The target was the transcription elongation factor Spt5 from an archaeon of the TACK group, given here as a sequence that may be only one domain. Spt5 proteins associate with RNA polymerase during transcription.

Target sequence: MEMSPYFAVRTTAGQEKSTALLIHARCISKSLPIKAIISPDEVRGFIFIEADSLHLVEQAVIGIKHVKGWVPGKVNPDEIETFLIPKSPLEGLNIGDIVEIISGPFRGMKGKVTRIDHSKEEVTLELLEAAYTLPITVHGDSIKKIVK

The binder was an antibody Fv, with a heavy-chain and a light-chain variable domain. Residues were numbered sequentially along each chain as shown.

Starting binder sequence: VH: QVQLLESGGKLVKPGGSLRLSCAASGFTFNKYGMIWIRQAPGKGLEWISYINRRGTKTIYADSLMGRFTISRDNAKNSLYLQMNSLRTEDTAVYYCARGHLLGLVLGGGGGPFDHWGQGTLVTVSS VL: DIVMTQSPLSLPVTPGEPASISCRSSQSLQLSPGINALEWYLQKPGQSPQLLIYLADDRASGVPDRFSGSGSGTDFTLKISRVEAEDAGVYYCMQSRQKTRTFGGGTKVEIK

Modelled complex:
């Protein structure tokens, strides 16, 4: 039993979702056994289609508005898993950033990031408003970055 | 904010060994392939090596002749380059870079290098 | 390996004027119609390189629209419609058609 491959389809940038909807509608109308259509925000100008063969993908996309072509060959399976990984709440966060605590007992307080632990998804903060002698550590889901 | 910081560059004698590190922050490190690129003083850019997000696949420039090993530790958000049998020709600034996820369509060597570190200087001299 | 050849090697430009840089590959970089595995990078003086263009004609995030890429197959061009002082630096093309990436030799853009 083998996993179905993914194929890359180039679209007009900014039209990924509308193109995916048109392809979906065709697949329903023609009963094409397409298994999934992925429109990742991280990869503009492309959508990815899970199907048993390139021929099925061609049938699904030929003549669809905003389709600019497709890449022959299967997408690397290791790379596809990237789209299934949830974004870390720590993404975009750096030491020295100012954040607000949005849940838990310290809700509403602001702090400066002093340490980031990616494996535990935790952040250590130096609170800006209080004369605290000890740093506090919170989960990344309990903070949000505020404008500088 | 994606940040990449190389370290470990120093003066080394020919035949010596050196290990470079690249500390990553501001993004989910284990989601991305990583790359080493070097630039000899006054010269152009030279791609060296790629490692996929899991560390299970590596690619090297032929010019390295098996002397360098790329590795990563996803628990520590760190990328490494082990350099052995160093030659004067290896003198360069070494950059780590992140592969854009578009690498899916670009032949398996990582995507465009969308973020680069500041570089670390390796000097190989007697 | 695919050899990447850039021209010119040095390009003095007056601010406000256009600039054009050529990149030629020894083999086709076309993956499929409309998809070419070519990238452009800029290295400003004293800085690390930054991505400008990928897939021959797509601008990277934050890159001003005065930069545009074009070409297909083996011949590619980077154009700056109206050069600004901060555009000074060395421009490199790079092929990503093969797993082993190769850069062009660079084009130094100097502001007169």
């Amino acid at each position: 039993m083998e996993m179905s491959p993914y194929f890359a389809v180039r679209t007009t940038a900014g039209q990924e979702k509308s193109t995916a909807l048109l392809i979906h509608a065709r697949c329903i109308s023609k009963s094409l056994p397409i298994k999934a259509i992925i429109s990742p925000d991280e990869v503009r100008g492309f959508i990815f289609i899970e199907a048993d063969s390139l021929h099925l993908v061609e049938q699904a996309v030929i003549g669809i508005k905003h389709v600019k072509g497709w890449v022959p060959g299967k997408v690397n399976p290791d790379e596809i898993e990237t789209f299934l990984i949830p974004k870390s709440p720590l993404e975009g966060l750096n030491i020295g950033d100012i954040v607000e605590i949005i849940s838990g007992p310290f809700r509403g307080m602001k702090g400066k990031v002093t340490r980031i632990d990616h494996s535990k998804e935790e952040v250590t903060l130096e609170l800006l408003e209080a004369a605290y002698t000890l740093p506090i550590t919170v989960h990344g889901d309990s903070i949000k970055k505020i404008v500088k | 904010q994606v940040q990449l910081l190389e370290s470990g560059g120093k003066l080394v004698k020919p035949g010596g060994s050196l290990r470079l590190s690249c500390a990553a922050s501001g993004f989910t490190f284990n989601k991305y392939g990583m790359i080493w690129i070097r630039q000899a003083p006054g010269k152009g850019l030279e791609w060296i090596s790629y490692i996929n997000r899991r560390g299970t696949k590596t690619i090297y420039a032929d010019s390295l002749m098996g002397r360098f090993t790329i590795s990563r530790d996803n628990a520590k958000n760190s990328l490494y380059l082990q350099m052995n049998s160093l030659r004067t020709e290896d003198t360069a600034v070494y950059y780590c870079a992140r592969g854009h996820l578009l690498g899916l369509v670009l032949g398996g060597g990582g995507g465009p290098f969308d973020h680069w570190g500041q570089g670390t200087l390796v000097t190989v001299s007697s | 390996d695919i050899v990447m050849t850039q021209s010119p090697l040095s390009l003095p430009v007056t601010p406000g004027e256009p600039a054009s840089i050529s990149c030629r590959s020894s083999q086709s970089l076309q993956l499929s119609p409309g998809i070419n595995a070519l990238e452009w990078y800029l290295q400003k003086p004293g800085q690390s390189p930054q991505l400008l263009i990928y897939l021959a004609d797509d601008r990277a995030s934050g890159v001003p629209d005065r930069f545009s890429g074009s070409g297909s197959g083996t011949d590619f061009t980077l154009k700056i419609s109206r050069v600004e002082a901060e555009d000074a630096g060395v421009y490199y093309c790079m092929q990503s058609r093969q797993k082993t990436r190769t850069f062009g030799g660079g084009t130094k853009v100097e502001i007169k």

The site combined several surfaces. Target Asp78, Glu79 and Glu81 formed an acidic helical patch, with Glu42 in a nearby loop. Target Phe46, Phe48, Val43, Val71 and Val75 offered nonpolar surface, while target Arg10 and Lys68 supplied positive charge. In the starting model, the heavy chain covered the acidic patch and much of the nonpolar surface, and the light chain surrounded Arg10. Structures and outcomes alike were computed predictions, judged at the binding interface, not laboratory measurements.

### Mutant 1

The mutation was heavy-chain lysine 31 to serine. Lys31, in CDR-H1, formed a salt bridge with target Glu42 and packed against target Thr82. As long as serine 31 was included, the binder was predicted to underperform the working design, which therefore stayed as it was. The model did not place Ser31 with confidence. The likely reason was the loss of a positive charge opposite Glu42.

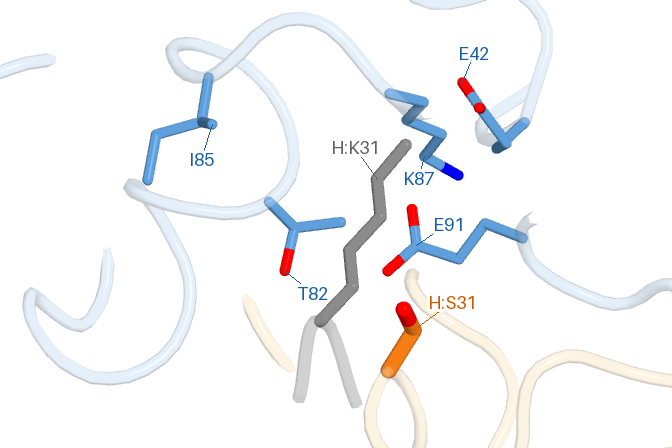
Heavy-chain lysine 31 (gray) to serine (orange), with target Glu42 and Thr82 among the residues in blue. Here and below, any dashes link polar atoms that lie close in one sampled model; the text goes by what most predictions agree on, which may be fewer bonds.

### Mutant 2

Two heavy-chain mutations were combined: asparagine 52 to aspartate in CDR-H2 and leucine 101 to isoleucine in CDR-H3. Asn52 hydrogen-bonded to target Asp78, and Leu101 packed against target Glu42 and Thr82. Binding-wise, the double mutant was predicted to be about unchanged, and it was not carried forward. Asp52 had no steady contact, plausibly because its charge matched that of Asp78. Ile101 packed against target Phe83 instead.

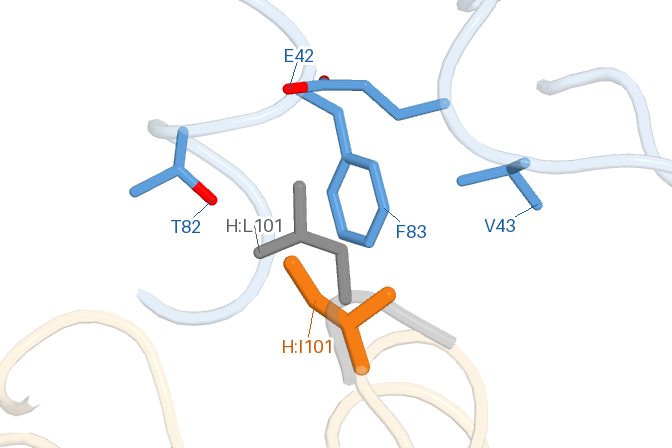
Heavy-chain leucine 101 to isoleucine, near target Glu42, Val43, Thr82 and Phe83.

### Mutant 3

The mutations were heavy-chain glycine 103 to alanine and light-chain glycine 34 to isoleucine. Gly103 had no steady target contact; Gly34, in CDR-L1, hydrogen-bonded to target Arg10 through its backbone. Regarding the target, the double mutant was predicted to be about as good a binder as the working design, which was kept. Ala103 made only a marginal contact with target Glu79. Ile34 kept the backbone bond and added packing on target Arg10, Gly69 and Trp70, without a predicted net benefit for the pair.

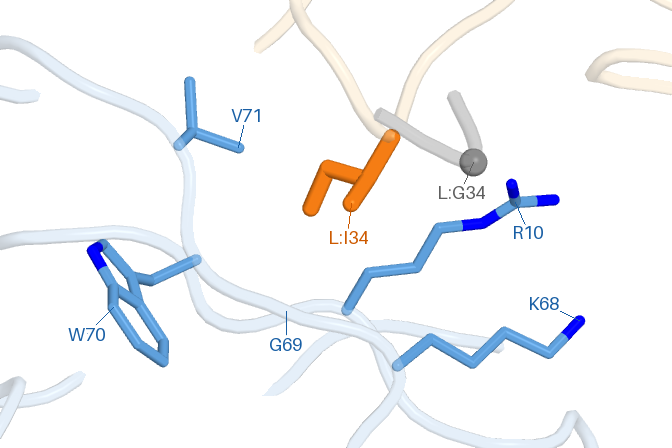
Light-chain glycine 34 to isoleucine, near target Arg10, Gly69 and Trp70.

### Mutant 4

The mutation was light-chain aspartate 58 to glutamate. Asp58, in CDR-L2, formed a salt bridge with target Arg10. When glutamate 58 was introduced into the working design, binding to the target was predicted to improve, and the mutant became the new working design. Glu58 kept the salt bridge, and light-chain Leu55 now also packed against Arg10. The longer side chain, with its charge unchanged, may have suited Arg10 better.

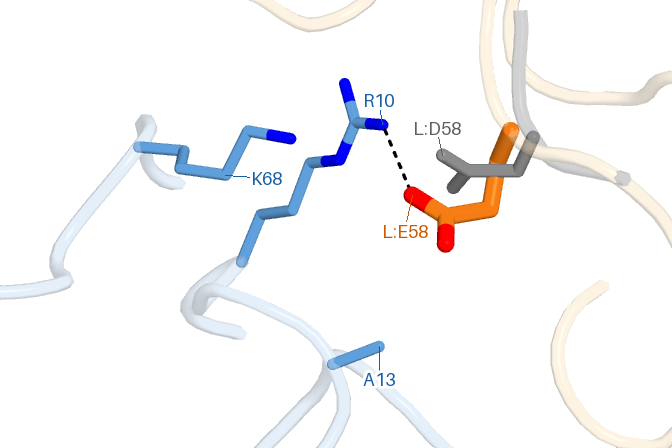
Light-chain aspartate 58 to glutamate, near target Arg10, Ala13 and Lys68.

### Mutant 5

Two heavy-chain mutations were combined: arginine 54 to lysine in CDR-H2 and leucine 104 to glycine in CDR-H3. Arg54 packed against target Asp78 and formed salt bridges with Asp78 and Glu81; Leu104 packed against target Glu79. Bearing both substitutions, the binder was predicted to bind the target more strongly, and it became the new working design. Lys54 kept all of Arg54's contacts, while Gly104 only grazed Glu79. Light-chain Leu31 gained packing on target Pro72, but heavy-chain Lys31 lost its packing on Thr82. Removing a nonpolar side chain from beside charged Glu79 may have helped, though the two mutations were not separated.

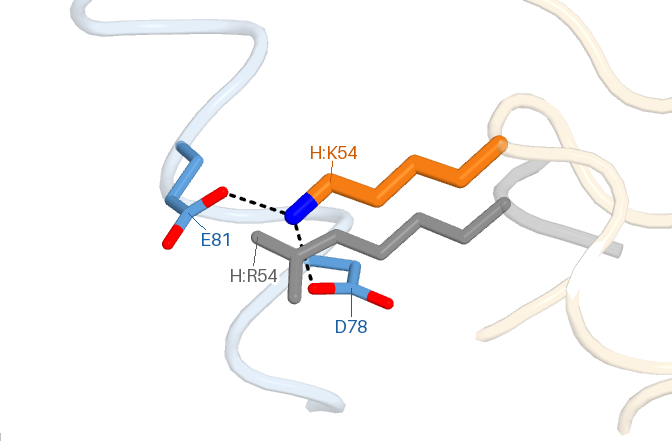
Heavy-chain arginine 54 to lysine, facing target Asp78 and Glu81.

### Mutant 6

The mutations were heavy-chain valine 105 to tyrosine and light-chain leucine 55 to phenylalanine. Val105 packed against target Val75, and Leu55 against target Arg10 and Phe46. As long as both aromatic residues were included, the binder was predicted to underperform the working design by a large margin; they were dropped. Tyr105 packed on target Ala8, Val71, Lys74 and Val75, and its side chain hydrogen-bonded to the backbone of Gly73. Phe55 kept only Phe46. Elsewhere, heavy-chain Asn77 lost its hydrogen bond to target His118. The added bulk may have disturbed the surrounding fit.

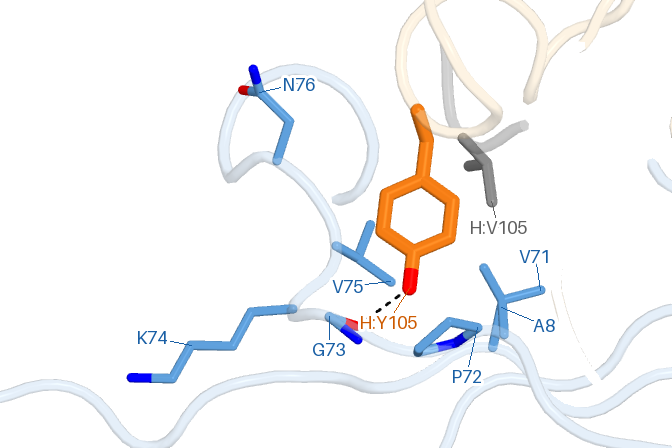
Heavy-chain valine 105 to tyrosine, near target Ala8, Val71, Gly73, Lys74 and Val75.

### Mutant 7

The mutation was light-chain asparagine 36 to aspartate, in CDR-L1, where Asn36 had no steady target contact. Binding-wise, the aspartate 36 mutant was predicted to be about unchanged, and the working design stayed in place. Asp36 also lacked steady contact, which fits the small effect, although light-chain Leu31 no longer packed against target Pro72.

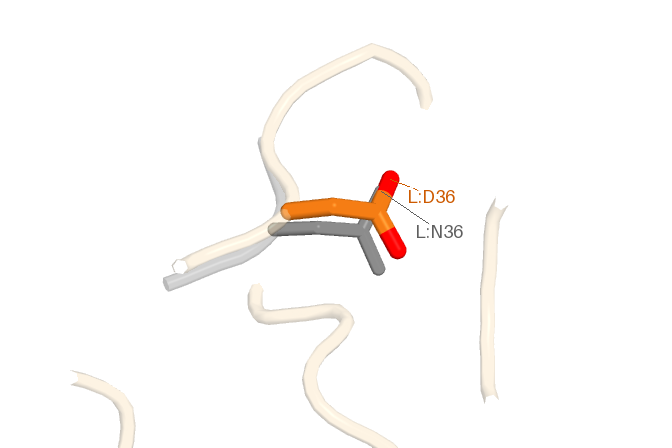
Light-chain asparagine 36 to aspartate, with no target residue close enough to be drawn.

### Mutant 8

The mutation was light-chain aspartate 57 to glycine. Asp57, in CDR-L2, formed a salt bridge with target Arg10. Regarding the target, the glycine 57 mutant was predicted to be a worse binder than the working design, and it was set aside. Gly57 made no steady contact, and light-chain Ser32 lost its hydrogen bond to the backbone of target Trp70. Heavy-chain Gln3 gained a hydrogen bond to target Asn94. Losing a negative charge beside Arg10 was the likeliest cause.

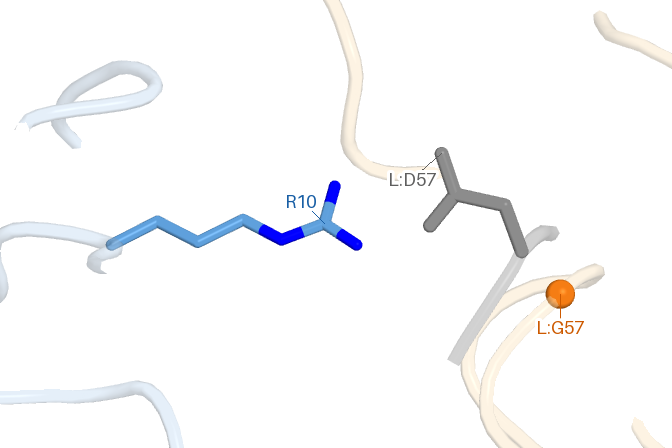
Light-chain aspartate 57 to glycine, beside target Arg10.

### Mutant 9

The mutation was heavy-chain phenylalanine 27 to histidine, in CDR-H1. Phe27 made only marginal contact with target Glu91, Gly92 and His118. When histidine 27 was introduced into the working design, predicted binding held about steady, so the design did not change. His27 lay at the edge of Gly92 alone. With so little contact before or after, a small effect was unsurprising.

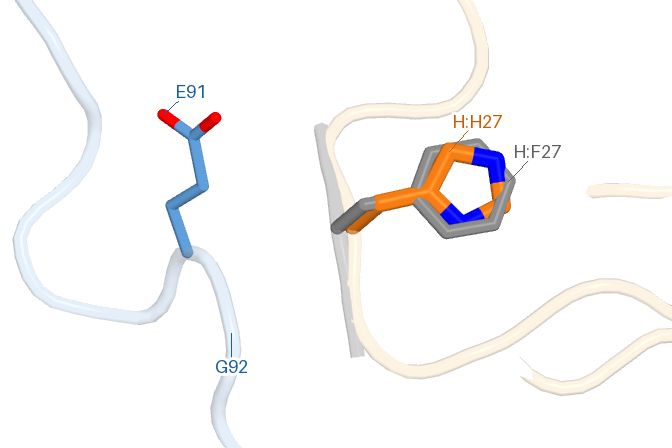
Heavy-chain phenylalanine 27 to histidine, near target Glu91 and Gly92.

### Mutant 10

Two heavy-chain mutations were combined: arginine 53 to serine and leucine 101 to asparagine. Arg53, in CDR-H2, hydrogen-bonded to the backbone of target Asp78, formed a salt bridge with Glu81 and packed against Thr82. Leu101 packed against target Glu42, Val43 and Phe83. Bearing both substitutions, the binder was predicted to bind the target less strongly, and it was not adopted. Ser53 made only slight contact with Glu79 and Thr82; Asn101 kept Val43 and Phe83. Loss of Arg53's charge probably contributed, but the pair was not separated.

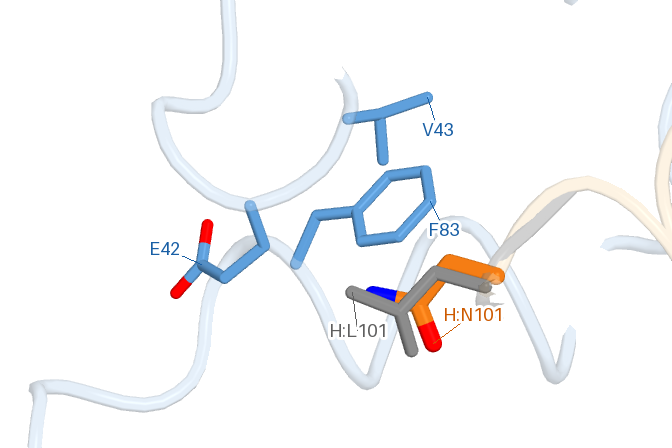
Heavy-chain leucine 101 to asparagine, near target Glu42, Val43 and Phe83.

### Mutant 11

The mutations were heavy-chain glycine 104 to tyrosine and light-chain aspartate 57 to glutamate. Gly104 only skimmed target Glu79, while Asp57 formed a salt bridge with target Arg10. As long as both mutations were included, the binder was predicted to fall far short of the working design, which remained in use. Tyr104 packed against Glu79 and Thr82, and Glu57 kept the salt bridge. Heavy-chain Val105 shifted from target Val75 to Ala8, and Leu106 lost Val71. Tyrosine's bulk may have displaced these neighbors.

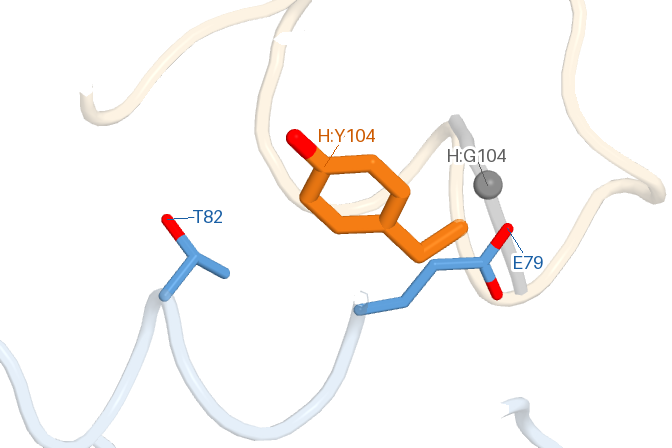
Heavy-chain glycine 104 to tyrosine, near target Glu79 and Thr82.

### Mutant 12

The mutation was light-chain alanine 37 to leucine, in CDR-L1, where Ala37 had no steady target contact. Binding-wise, the leucine 37 mutant was predicted to be improved, and it became the new working design. Leu37 did not touch the target steadily either. Heavy-chain Lys31 regained packing on target Thr82, and heavy-chain Arg53 gained a hydrogen bond to it. The contacts do not show how residue 37 would cause this.

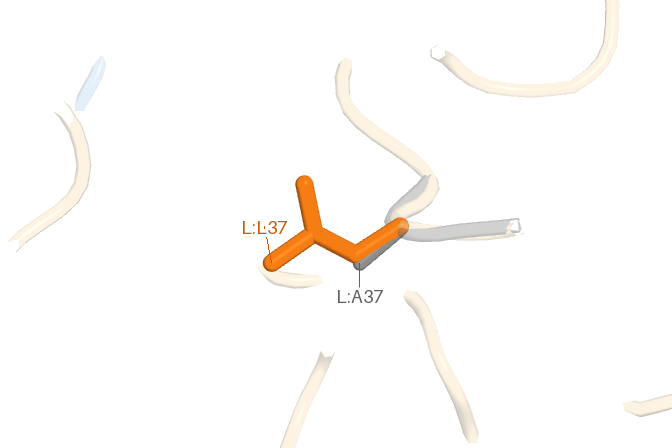
Light-chain alanine 37 to leucine, with no target residue close enough to be drawn.

### Mutant 13

Two light-chain mutations were combined: isoleucine 35 to tryptophan and glutamate 58 to tyrosine. Ile35 packed against target Arg10, and Glu58 formed a salt bridge with it. Regarding the target, the double mutant was predicted to be a far worse binder than the working design, and it was rejected. Trp35 packed on Arg10, Phe46, Trp70 and Val71. Tyr58 hydrogen-bonded to Arg10 and to the backbones of Thr11 and Gly45, with further packing. These contacts may not have offset the loss of Glu58's negative charge.

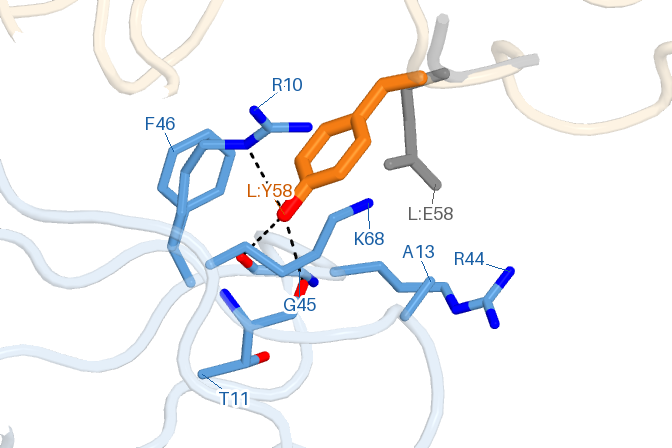
Light-chain glutamate 58 to tyrosine, near target Arg10, Thr11, Gly45, Phe46 and Lys68.

### Mutant 14

The light-chain mutations were glycine 34 to arginine and glutamate 58 to glycine. Gly34 hydrogen-bonded to target Arg10 through its backbone, and Glu58 formed a salt bridge with Arg10. When both were introduced into the working design, predicted binding declined sharply, and neither was kept. Arg34 retained the backbone bond but packed against target Lys68, while Gly58 scarcely met Arg10. The pair added positive charge and removed negative charge near a positive part of the target, a plausible cause.

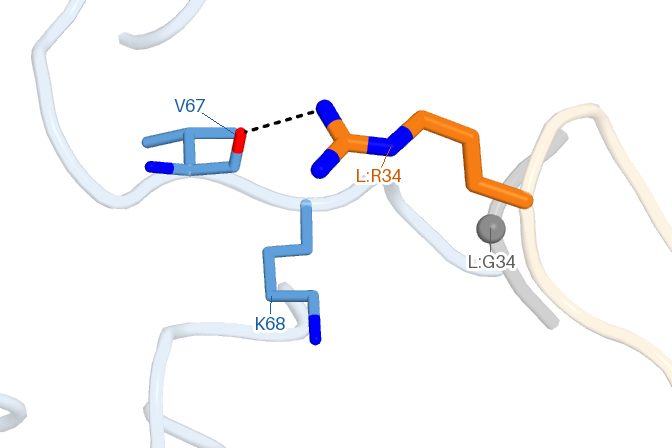
Light-chain glycine 34 to arginine, near target Val67 and Lys68.

### Mutant 15

The mutations were heavy-chain glycine 104 to phenylalanine and light-chain leucine 55 to arginine. Gly104 made marginal contact with target Glu79; Leu55 packed against target Arg10 and Phe46. Bearing both substitutions, the binder was predicted to bind the target much less strongly, and the working design was retained. Phe104 packed on Phe48, Val75, Glu79 and Phe83. Arg55 still packed on Phe46 but brought like charge close to Arg10, and light-chain Asp57 lost its salt bridge there. Charge repulsion probably contributed, though Phe104's share is unknown.

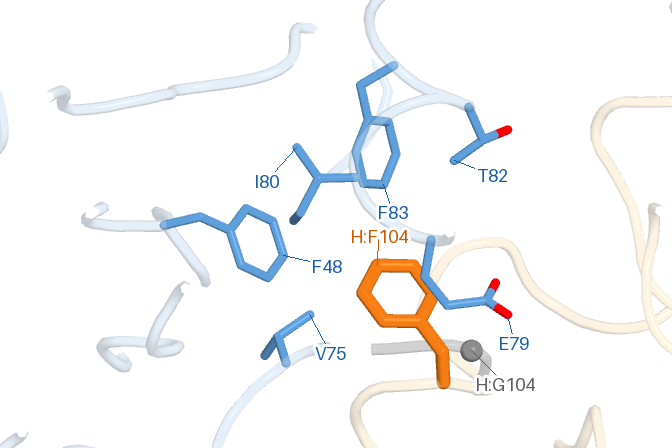
Heavy-chain glycine 104 to phenylalanine, near target Phe48, Val75, Glu79 and Phe83.

### Mutant 16

The mutations were heavy-chain lysine 54 to arginine and light-chain serine 32 to tryptophan. Lys54 formed salt bridges with target Asp78 and Glu81; Ser32 hydrogen-bonded to the backbone of target Trp70. As long as both mutations were included, the binder was predicted to underperform the working design by a wide margin, and they were discarded. Arg54 kept both salt bridges. Trp32 kept the hydrogen bond and packed on Trp70 and Pro72, but heavy-chain Arg53 lost its bond to Thr82 and Leu101 lost Val43. Tryptophan's size may have disturbed the fit.

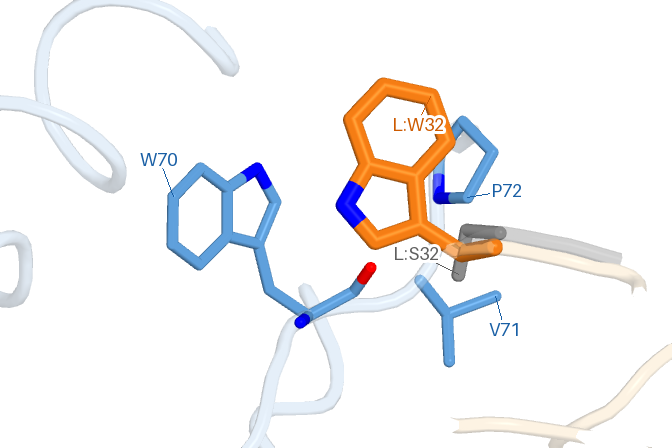
Light-chain serine 32 to tryptophan, near target Trp70, Val71 and Pro72.

### Final design and lessons

The best design overall was mutant 12, predicted to be a far better binder than the start. It carried heavy-chain lysine 54 and glycine 104, and light-chain leucine 37 and glutamate 58.

Final binder sequence: VH: QVQLLESGGKLVKPGGSLRLSCAASGFTFNKYGMIWIRQAPGKGLEWISYINRKGTKTIYADSLMGRFTISRDNAKNSLYLQMNSLRTEDTAVYYCARGHLLGGVLGGGGGPFDHWGQGTLVTVSS VL: DIVMTQSPLSLPVTPGEPASISCRSSQSLQLSPGINLLEWYLQKPGQSPQLLIYLADERASGVPDRFSGSGSGTDFTLKISRVEAEDAGVYYCMQSRQKTRTFGGGTKVEIK

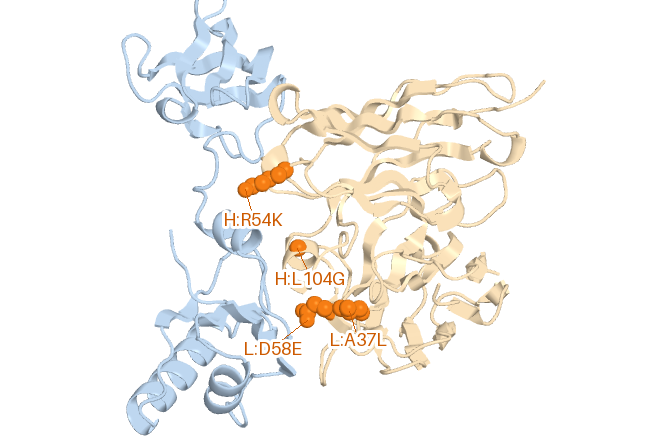
The whole final complex, with the target in pale blue, the binder in pale orange and the side chains that differ from the start as orange spheres.

The predictions favored matching charge to charge. On the heavy chain, position 31 wanted a positive side chain facing target Glu42. Positions 53 and 54 placed positive charge against Asp78 and Glu81; lysine 54 was part of an improved pair, and serine 53 part of a weakened one. On the light chain, positions 57 and 58 wanted negative charge around target Arg10. Glutamate was favored over aspartate at 58, whereas glycine 57 was unfavorable by itself.

Nonpolar side chains at heavy-chain positions 101, 102, 105 and 106 and light-chain positions 35 and 55 covered the neighboring nonpolar surface. Of these, 102 and 106 were never varied. Glycine appeared in the better designs at heavy-chain position 104.

The predictions advised against adding positive charge near Arg10 and Lys68, and urged caution with large aromatic residues at heavy-chain 104 and 105 and light-chain 32, 35, 55 and 58. Those warnings come from paired mutations, so individual blame remains uncertain. New contacts alone did not ensure a better prediction, and leucine 37 showed that a residue without steady target contact could still matter.